# Nanobody variants against a Pseudonocardiaceae thymidylate kinase

The site on this thymidylate kinase posed a problem of mixed chemistry. Its helices and loops placed small hydrophobic side chains among glutamines, acids and arginines, so a binder had to cover nonpolar surface while leaving polar groups with partners or access to water. All structures and binding outcomes described here were computed, and none was measured experimentally.

Target sequence: MADDYLTRGLWICVDGVEGVGKSTVARALASGSAAHLATEFSSAPFGRALEGAVRTAPHFIASSEVGQSLVFLGDFYEVYASEVAPLLAGGTTVISDRGYLSKYAYQEVVLTGALGDTAARGLLDAIFGHLPTPDLTLHLVASRNVLRERLVARDGECDDARLAFMAQAHRAALRRLVRAPDLRVTTIDADRSLDVVTAEAVHATTGLDRSTRRS

Starting nanobody (VHH) sequence: QVQLVETGGGLVQPGGSLRLSCTASGFSISHLWMNWVRQAPGKGLEWLSGIYNENGDISYADSVKGRFTISRDNAKNTLYLQMNSLQPDDTAVYFCARGLFYSGGYGEYNYKYWGQGTQVTVSS

Here is the predicted structure of the unmutated complex.
């Protein structure tokens, strides 16, 4: 171990807007391998409180977009530092259900509304500059109509303002990809059935090369 | 004092057009997410359109896409809504509002600043 080649685990993020099937794909990837599933919120008391607030208190941190973004990004760091990084170092592959790209994109939309696009990107780039990039990003994308149908089925409704925000988050993700040439991305058309989407996700992960490092 | 003032409403026949204006004072609308919403008699608020900048950060509700056009003039600190092909179902009080109407549960009440609205009535 000490002088042997250490094979670090791979960090794979399943990203996209809500309704594209991220959780289903992430669970399938983890269950089909020795990979660990990391969910969106940390297991720390802070992350539990944040998850509860998002689900039950729709007015959470309504008065400050910057404060709101810092809270979500702080918890994302906690997920990375306390769960993802140690597992990778121990050789375990980690599947993140909503990770690097989605976190950046959602907060860019929020922060741009408060600060303008230049200041929002500057703040996010400084914050994200202290995290490593994932080894693979699976970017699930779906049409507006498919997203509406899935969210109506899940939640009973999906209004146009929600879809507009999701479209802005998708555009923000695409802008980030243009500016991030070191981010390896596979885009998956999630208009198809989740079985087909999952099979494509599995295929993309089996093409990911760990063999350049001796174990 | 922070204010938003809507103008340009009125009575119009079906198929007609109106241009609404919303002038902001006490803050700059540049780089902010600005919106048009409406409230028909006896109904809740309906988000119609939002704009941050002209570079593709414009969105429309399905009910108005192709008929309504949002724009803004940063030099005049004014938001516009061009409304074409108006129908009786477009009868409502129209408001402009600052902030995100929806951000995945984060900001649907970020609308801290609203105008008093302008009435649009579409009838033959």
């Amino acid at each position: 171990m000490a002088d042997d080649y250490l094979t670090r685990g791979l960090w794979i993020c399943v990203d996209g807007v809500e309704g594209v099937g991220k959780s289903t794909v992430a669970r399938a990837l983890a269950s089909g391998s020795a990979a660990h599933l990391a969910t969106e919120f940390s297991s720390a008391p802070f992350g539990r409180a944040l998850e509860g607030a998002v689900r039950t208190a729709p007015h959470f941190i309504a008065s400050s977009e910057v404060g709101q973004s810092l809270v979500f990004l702080g918890d994302f760091y906690e997920v990375y530092a306390s769960e993802v990084a140690p597992l990778l170092a121990g050789g375990t592959t980690v599947i993140s259900d909503r990770g690097y790209l989605s976190k950046y994109a959602y907060q860019e939309v929020v922060l741009t509304g408060a600060l303008g696009d230049t200041a929002a990107r500057g703040l996010l780039d400084a914050i994200f500059g202290h995290l490593p990039t994932p080894d693979l990003t699976l970017h699930l994308v779906a049409s507006r109509n498919v997203l509406r149908e899935r969210l109506v089925a899940r939640d009973g409704e999906c209004d146009d303002a929600r879809l507009a925000f999701m479209a802005q988050a998708h555009r923000a993700a695409l802008r980030r990809l243009v500016r991030a040439p070191d981010l390896r991305v596979t885009t998956i058309d999630a208009d198809r059935s989740l079985d087909v989407v999952t099979a494509e996700a599995v295929h993309a992960t089996t093409g990911l090369d760990r063999s350049t490092r001796r174990s | 004092q922070v204010q938003l003032v809507e103008t340009g409403g009125g009575l119009v026949q079906p198929g007609g057009s109106l241009r609404l204006s919303c002038t902001a004072s006490g803050f700059s609308i540049s780089h902010l997410w600005m919106n048009w919403v409406r409230q028909a008699p006896g109904k809740g608020l309906e988000w119609l359109s939002g704009i941050y900048n002209e570079n593709g950060d414009i969105s429309y509700a399905d009910s108005v896409k192709g008929r309504f056009t949002i724009s803004r003039d940063n030099a005049k600190n004014t938001l516009y809504l061009q409304m074409n092909s108006l129908q009786p179902d477009d009868t409502a009080v129209y408001f402009c509002a600052r902030g995100l109407f929806y951000s995945g549960g984060y900001g649907e009440y970020n609308y801290k600043y609203w105008g008093q609205g302008t009435q649009v009535t579409v009838s033959s």

Residues were numbered sequentially along each chain, without an antibody numbering scheme. In the starting model, the binder's CDR1 and CDR2 lay against target T112, A114, D117 and Q168, while CDR3 reached target V54, F72, V110, A161 and R162. In the framework, W47 covered target D160, A161 and A164, and D62 formed salt bridges with target R144 and R148. Each candidate was made from the running best, initially the starting design, and compared with it.

1. Should F101Y/S103Y be made, the prediction ran, recognition of the target would deteriorate. In CDR3, F101 had rested on target A161 and S103 had grazed target Q68. The edits added a hydroxyl to one and a whole ring to the other, but the candidate could not be placed reliably, leaving the cause unresolved.

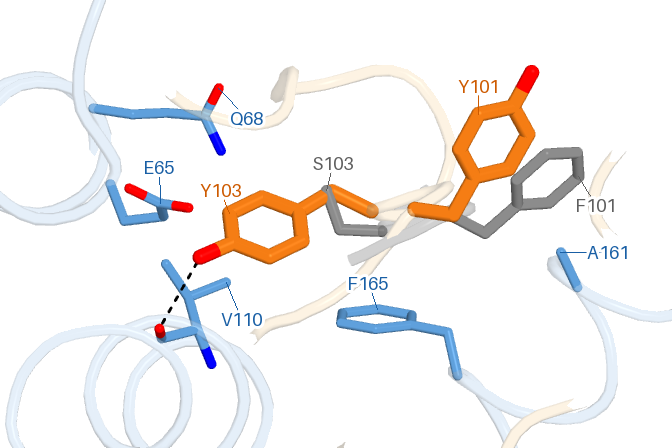
F101Y and S103Y are shown near target E65, Q68, V110 and A161, with old side chains gray, new ones orange and target residues blue. Only one of the repeated predictions is pictured each time, with dashes for its possible hydrogen bonds; the discussion ignores those that don't recur across predictions.

2. For this binder, S59R/Y109R was predicted to hinder binding severely. S59 in CDR2 had lightly touched target A164, Q168 and R171, and Y109 in CDR3 had brushed target H59. No dependable pose emerged, though an arginine at 59 may have been repelled by target R171.

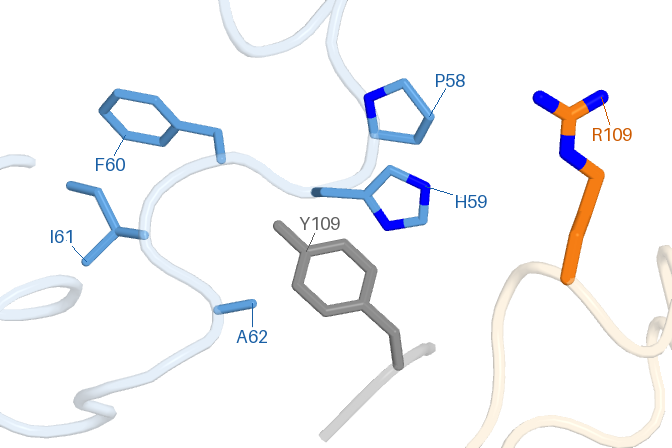
Y109R is overlaid on the earlier pose beside target P58 through A62.

3. Binding-wise, the G56F/Y109N variant was modelled as impaired. The backbone of G56 in CDR2 had hydrogen-bonded to target R171, whereas Y109 had made only marginal contact. Glycine allows backbone shapes that phenylalanine disfavors, so that bond may have suffered, but the new geometry was too uncertain to tell.

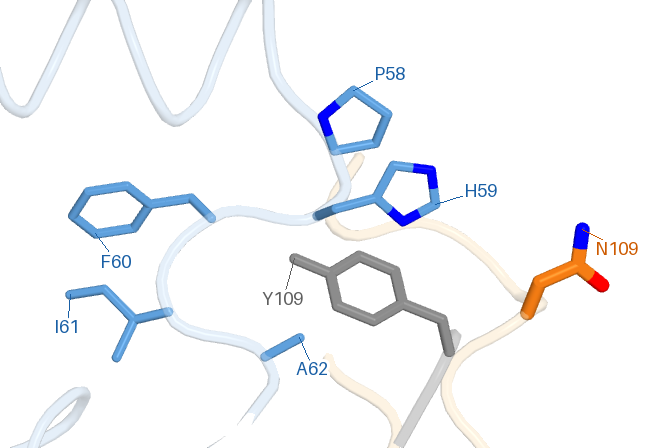
Y109N is overlaid on the earlier pose near target H59 and its neighbors.

4. H31K/W33R/Y52S made predicted binding much weaker. In CDR1, H31 had skimmed target T112 and G116, and W33 had lain against target Q168. Y52 in CDR2 had contacted target T112 and D117 and hydrogen-bonded to the latter's backbone. Losing two aromatic rings plausibly removed useful packing, although there was no trustworthy pose to confirm it.

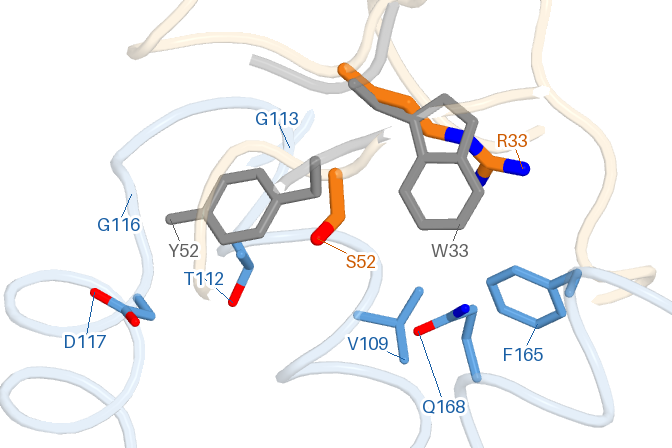
W33R and Y52S are overlaid on the earlier pose among target V109, T112, D117 and Q168.

5. With D57I/S103F, recognition of the target was expected to deteriorate sharply. D57 in CDR2 had sat against target Q168, and S103 at the edge of target Q68. Both edits put hydrophobic groups where polar ones had met glutamines, but without a settled pose neither could be assigned the loss.

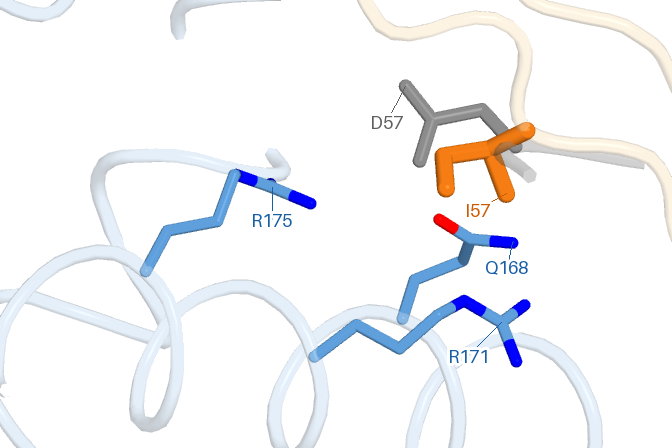
D57I is overlaid on the earlier pose beside target Q168, R171 and R175.

6. For this binder, Y102D/G104V greatly hindered modelled binding. In CDR3, Y102 had leaned on target A161 and R162 and hydrogen-bonded to the arginine, while G104 had just reached target F165. The candidate's placement was uncertain. Aspartate might complement an arginine in charge, but it probably lacked tyrosine's reach and surface, and valine may have crowded the loop.

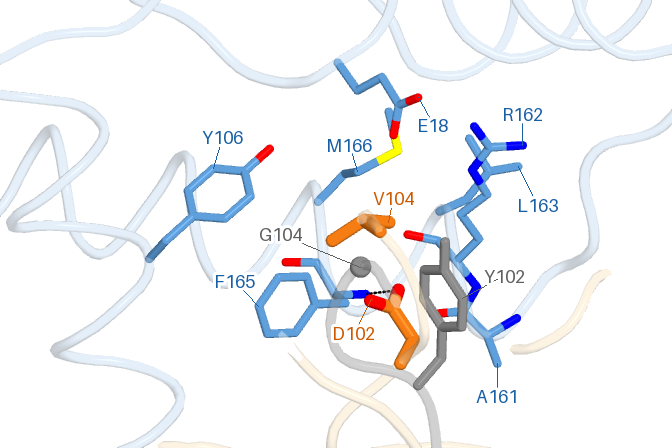
Y102D and G104V are shown with target E18, A161, R162 and F165.

7. The F101T/Y102F/Y106E variant was computed to be impaired in binding. It removed the CDR3 ring on target A161 at 101, the hydroxyl at 102 near target R162, and the ring at 106 that had covered target V54 and F72. Glutamate seemed a poor match for that nonpolar pair, though no reliable structure supported the inference.

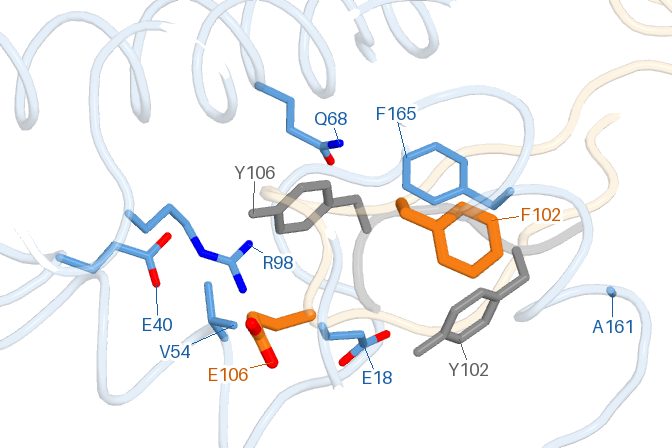
Y106E and Y102F are overlaid on the earlier pose with target E18, E40, V54 and F165.

8. H31K/Y109E made predicted binding essentially no different, and the start remained the running best. K31 only skirted target T112, G116 and D117, and E109 held no steady contact, consistent with both positions being peripheral in this pose. Elsewhere, binder W33 gained target V109 and Y52 traded packing against target D117 for Q168, while binder E54 came near the like-charged D117.

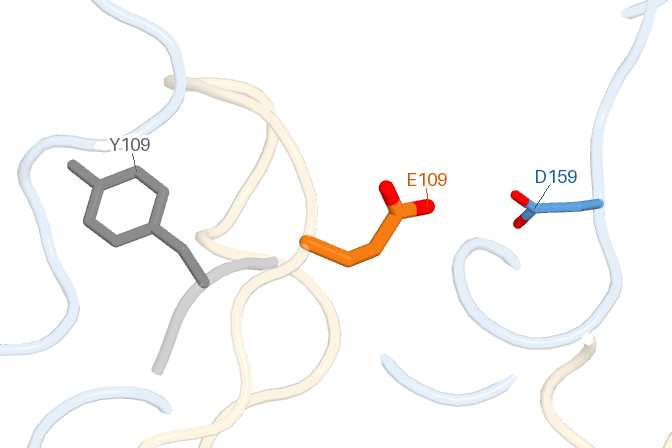
Y109E is shown near target D159, with the old binder overlaid on the new pose.

9. Were Y102G/S103T made, recognition was predicted to deteriorate. Glycine deleted the side chain that had engaged target A161 and R162, and threonine added a methyl group near target Q68. The model found no firm placement, but the decline fitted a role for the tyrosine at 102.

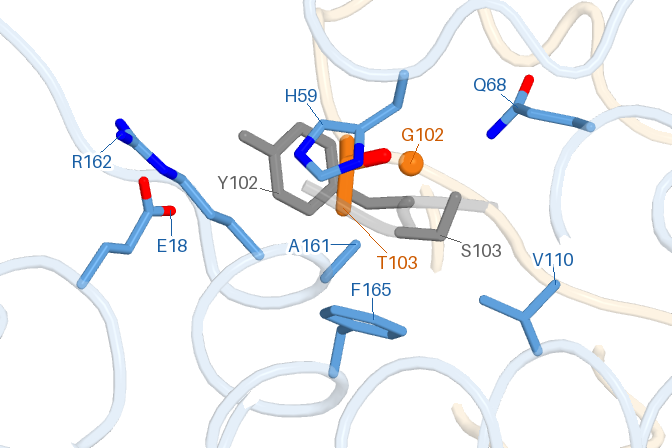
Y102G and S103T are shown among target Q68, A161, R162 and F165.

10. For this binder, W33H/Y102E was expected to hinder binding. It shrank the ring that had met target Q168 and replaced the one on target A161 and R162 with a flexible acid. Reduced aromatic surface was a plausible cause, although the new contacts could not be established.

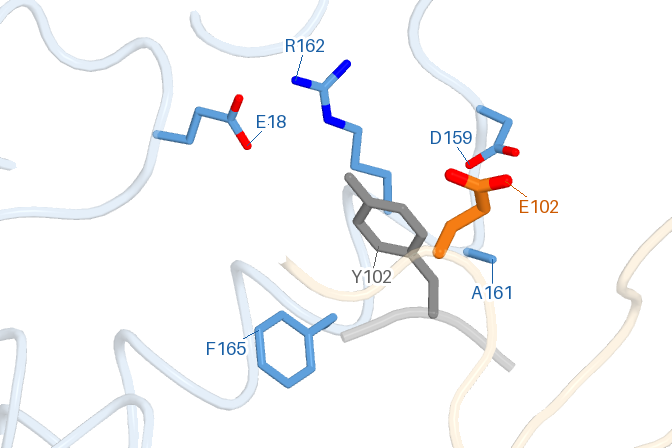
Y102E is shown beside target E18, D159, A161 and R162.

11. Binding-wise, the H31K/L100M/Y109P variant was predicted to be greatly improved, and it became the running best. The pose shifted. In CDR3, position 100 moved from target V110 to A161, and P109 also settled on A161, whereas Y109 had only brushed target H59. K31 remained marginal. Binder W33 gained target V109 and F165, and Y52 gained a hydrogen bond to target T112, while packing was lost between L32 and target A114 and between Y52 and target D117. Flexible methionine and loop-stiffening proline may together have fitted CDR3 around the small alanine, though no edit was isolated.

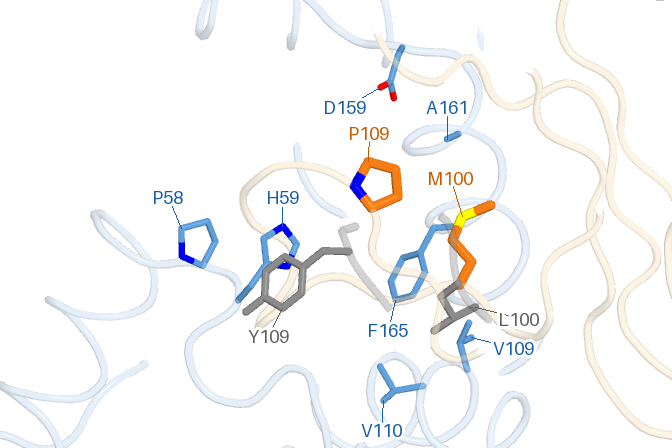
L100M and Y109P are shown with target H59, V110, A161 and F165.

12. Y52N/S103L made computed binding weaker. In the shifted pose, Y52 had contacted target T112 and Q168 and hydrogen-bonded to T112, which the shorter asparagine scarcely reached. S103 had nestled against target P58 and F60, hydrogen-bonding to the P58 backbone and to target Q68, whereas leucine kept only packing with Q68. Binder N53 also lost target D117, and binder R98 lost its bond to the target G113 backbone. The depleted hydrogen bonding probably contributed.

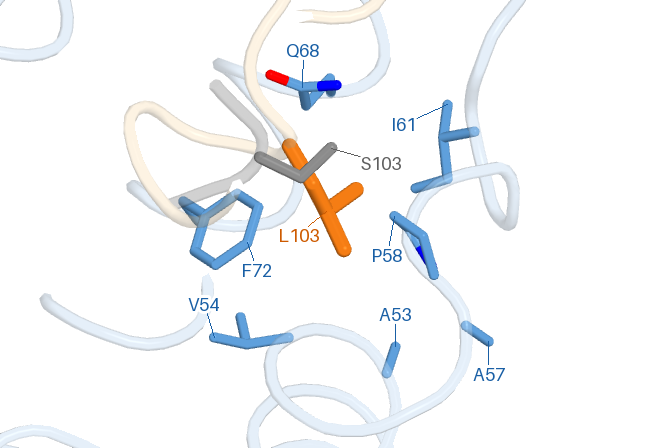
S103L is shown among target V54, P58, Q68 and F72.

13. With N53G/F101Y, recognition was predicted to improve greatly, and both edits passed into the running best. G53 in CDR2 gave up asparagine's hydrogen bond and packing with target D117, but binder K31 now met target G116 and formed a backbone-to-backbone bond with D117. Removing the side chain may have let the main chains approach. Y101 kept phenylalanine's contacts with target E65, Q68 and V110 but lost A62. Binder W33 gained target A164, while losses included the salt bridge from D57 to target R171. The two edits' contributions could not be separated.

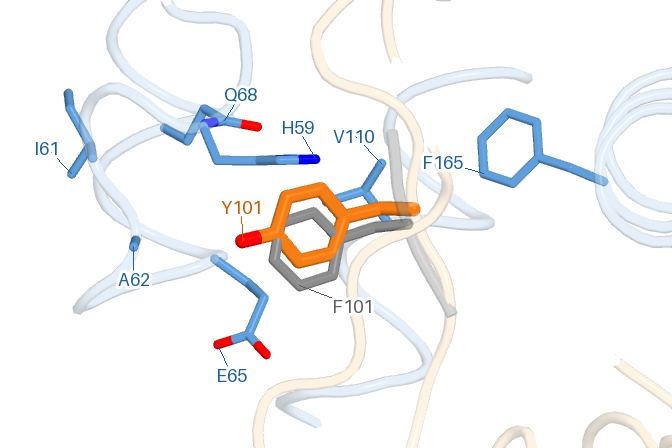
F101Y is shown with target A62, E65, Q68 and V110.

14. For this binder, K31H/G53H strongly hindered predicted binding. H31 lay against target D117 without lysine's backbone bond or its contact with target G116, and H53 hardly engaged D117. Binder Y52 lost target V109 and its bond to T112, and binder E54 lost its backbone bond to D117. The rings may have disturbed this close approach, and a restored salt bridge from D57 to target R171 did not compensate.

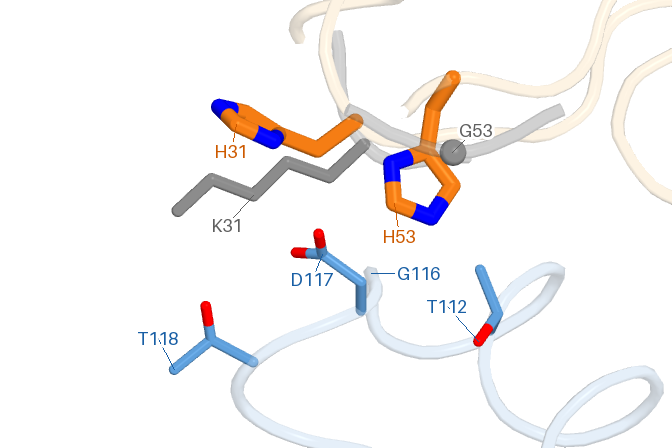
K31H and G53H are shown beside target T112, G116, D117 and T118.

15. The D57N/M100N/S103L variant was modelled as severely impaired in binding. Neutral N57 touched target R171 but forfeited aspartate's salt bridge with target R175. Short, polar N100 made only glancing contacts where methionine had covered target A161 and F165, and L103 again lost serine's hydrogen bonds. Binder P109, N110 and K112 also lost packing, suggesting a broader loosening of CDR3.

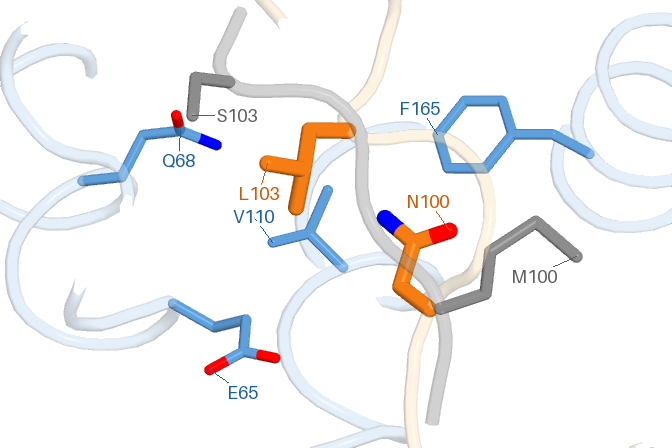
S103L and M100N are shown near target E65, Q68, V110 and F165, with the old binder overlaid on the new pose.

16. Y101D/S103Y made predicted binding stronger, and the candidate became the running best. D101 exchanged packing against target E65, Q68 and V110 for a hydrogen bond to Q68. Y103 surrendered serine's hydrogen bonds but spread across target P58, H59 and Q68. The two positions appeared to swap roles, keeping one ring and one polar partner for Q68. That could explain why S103Y had fared worse beside an aromatic 101 in the first candidate, although the rest of the binder also differed.

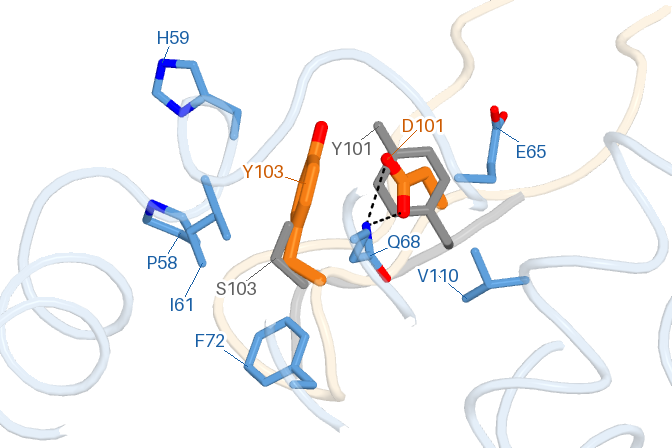
Y101D and S103Y are shown among target P58, H59, E65 and Q68.

The best design overall carried H31K/N53G/L100M/F101D/S103Y/Y109P and was predicted to bind far better than the start, with a confidently modelled interface.

Final sequence: QVQLVETGGGLVQPGGSLRLSCTASGFSISKLWMNWVRQAPGKGLEWLSGIYGENGDISYADSVKGRFTISRDNAKNTLYLQMNSLQPDDTAVYFCARGMDYYGGYGEPNYKYWGQGTQVTVSS

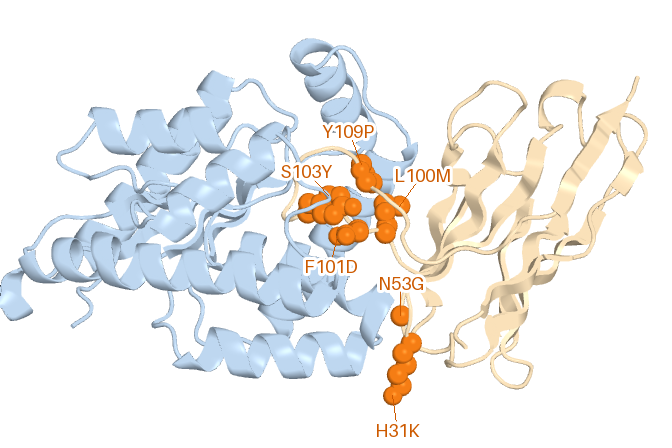
The whole final complex is shown with the target pale blue, the binder pale orange and the side chains that differ from the start as orange spheres.

The predictions favored nonpolar cover for the target helix bearing A161, A164 and F165, supplied by binder W33, W47, M100 and P109. They also favored tyrosines that both packed and hydrogen-bonded: Y52 at target T112, Y102 at target E18 and R162, and Y106 at target E40, F41 and V54. Binder acids complemented target arginines, D57 pairing with R175 and D62 with R144 and R148. Near target G116 and D117, the preferred arrangement was backbone contact, with lysine at binder 31 and glycine at 53. Around target Q68, it was one ring and one small hydrogen-bonding side chain across binder 101 and 103.

The predictions disfavored candidates that replaced W33, Y52 or Y102, removed the charge at 57, or carried large side chains at both 101 and 103. Because every candidate combined edits, these preferences were better supported as combinations than as rules for single residues.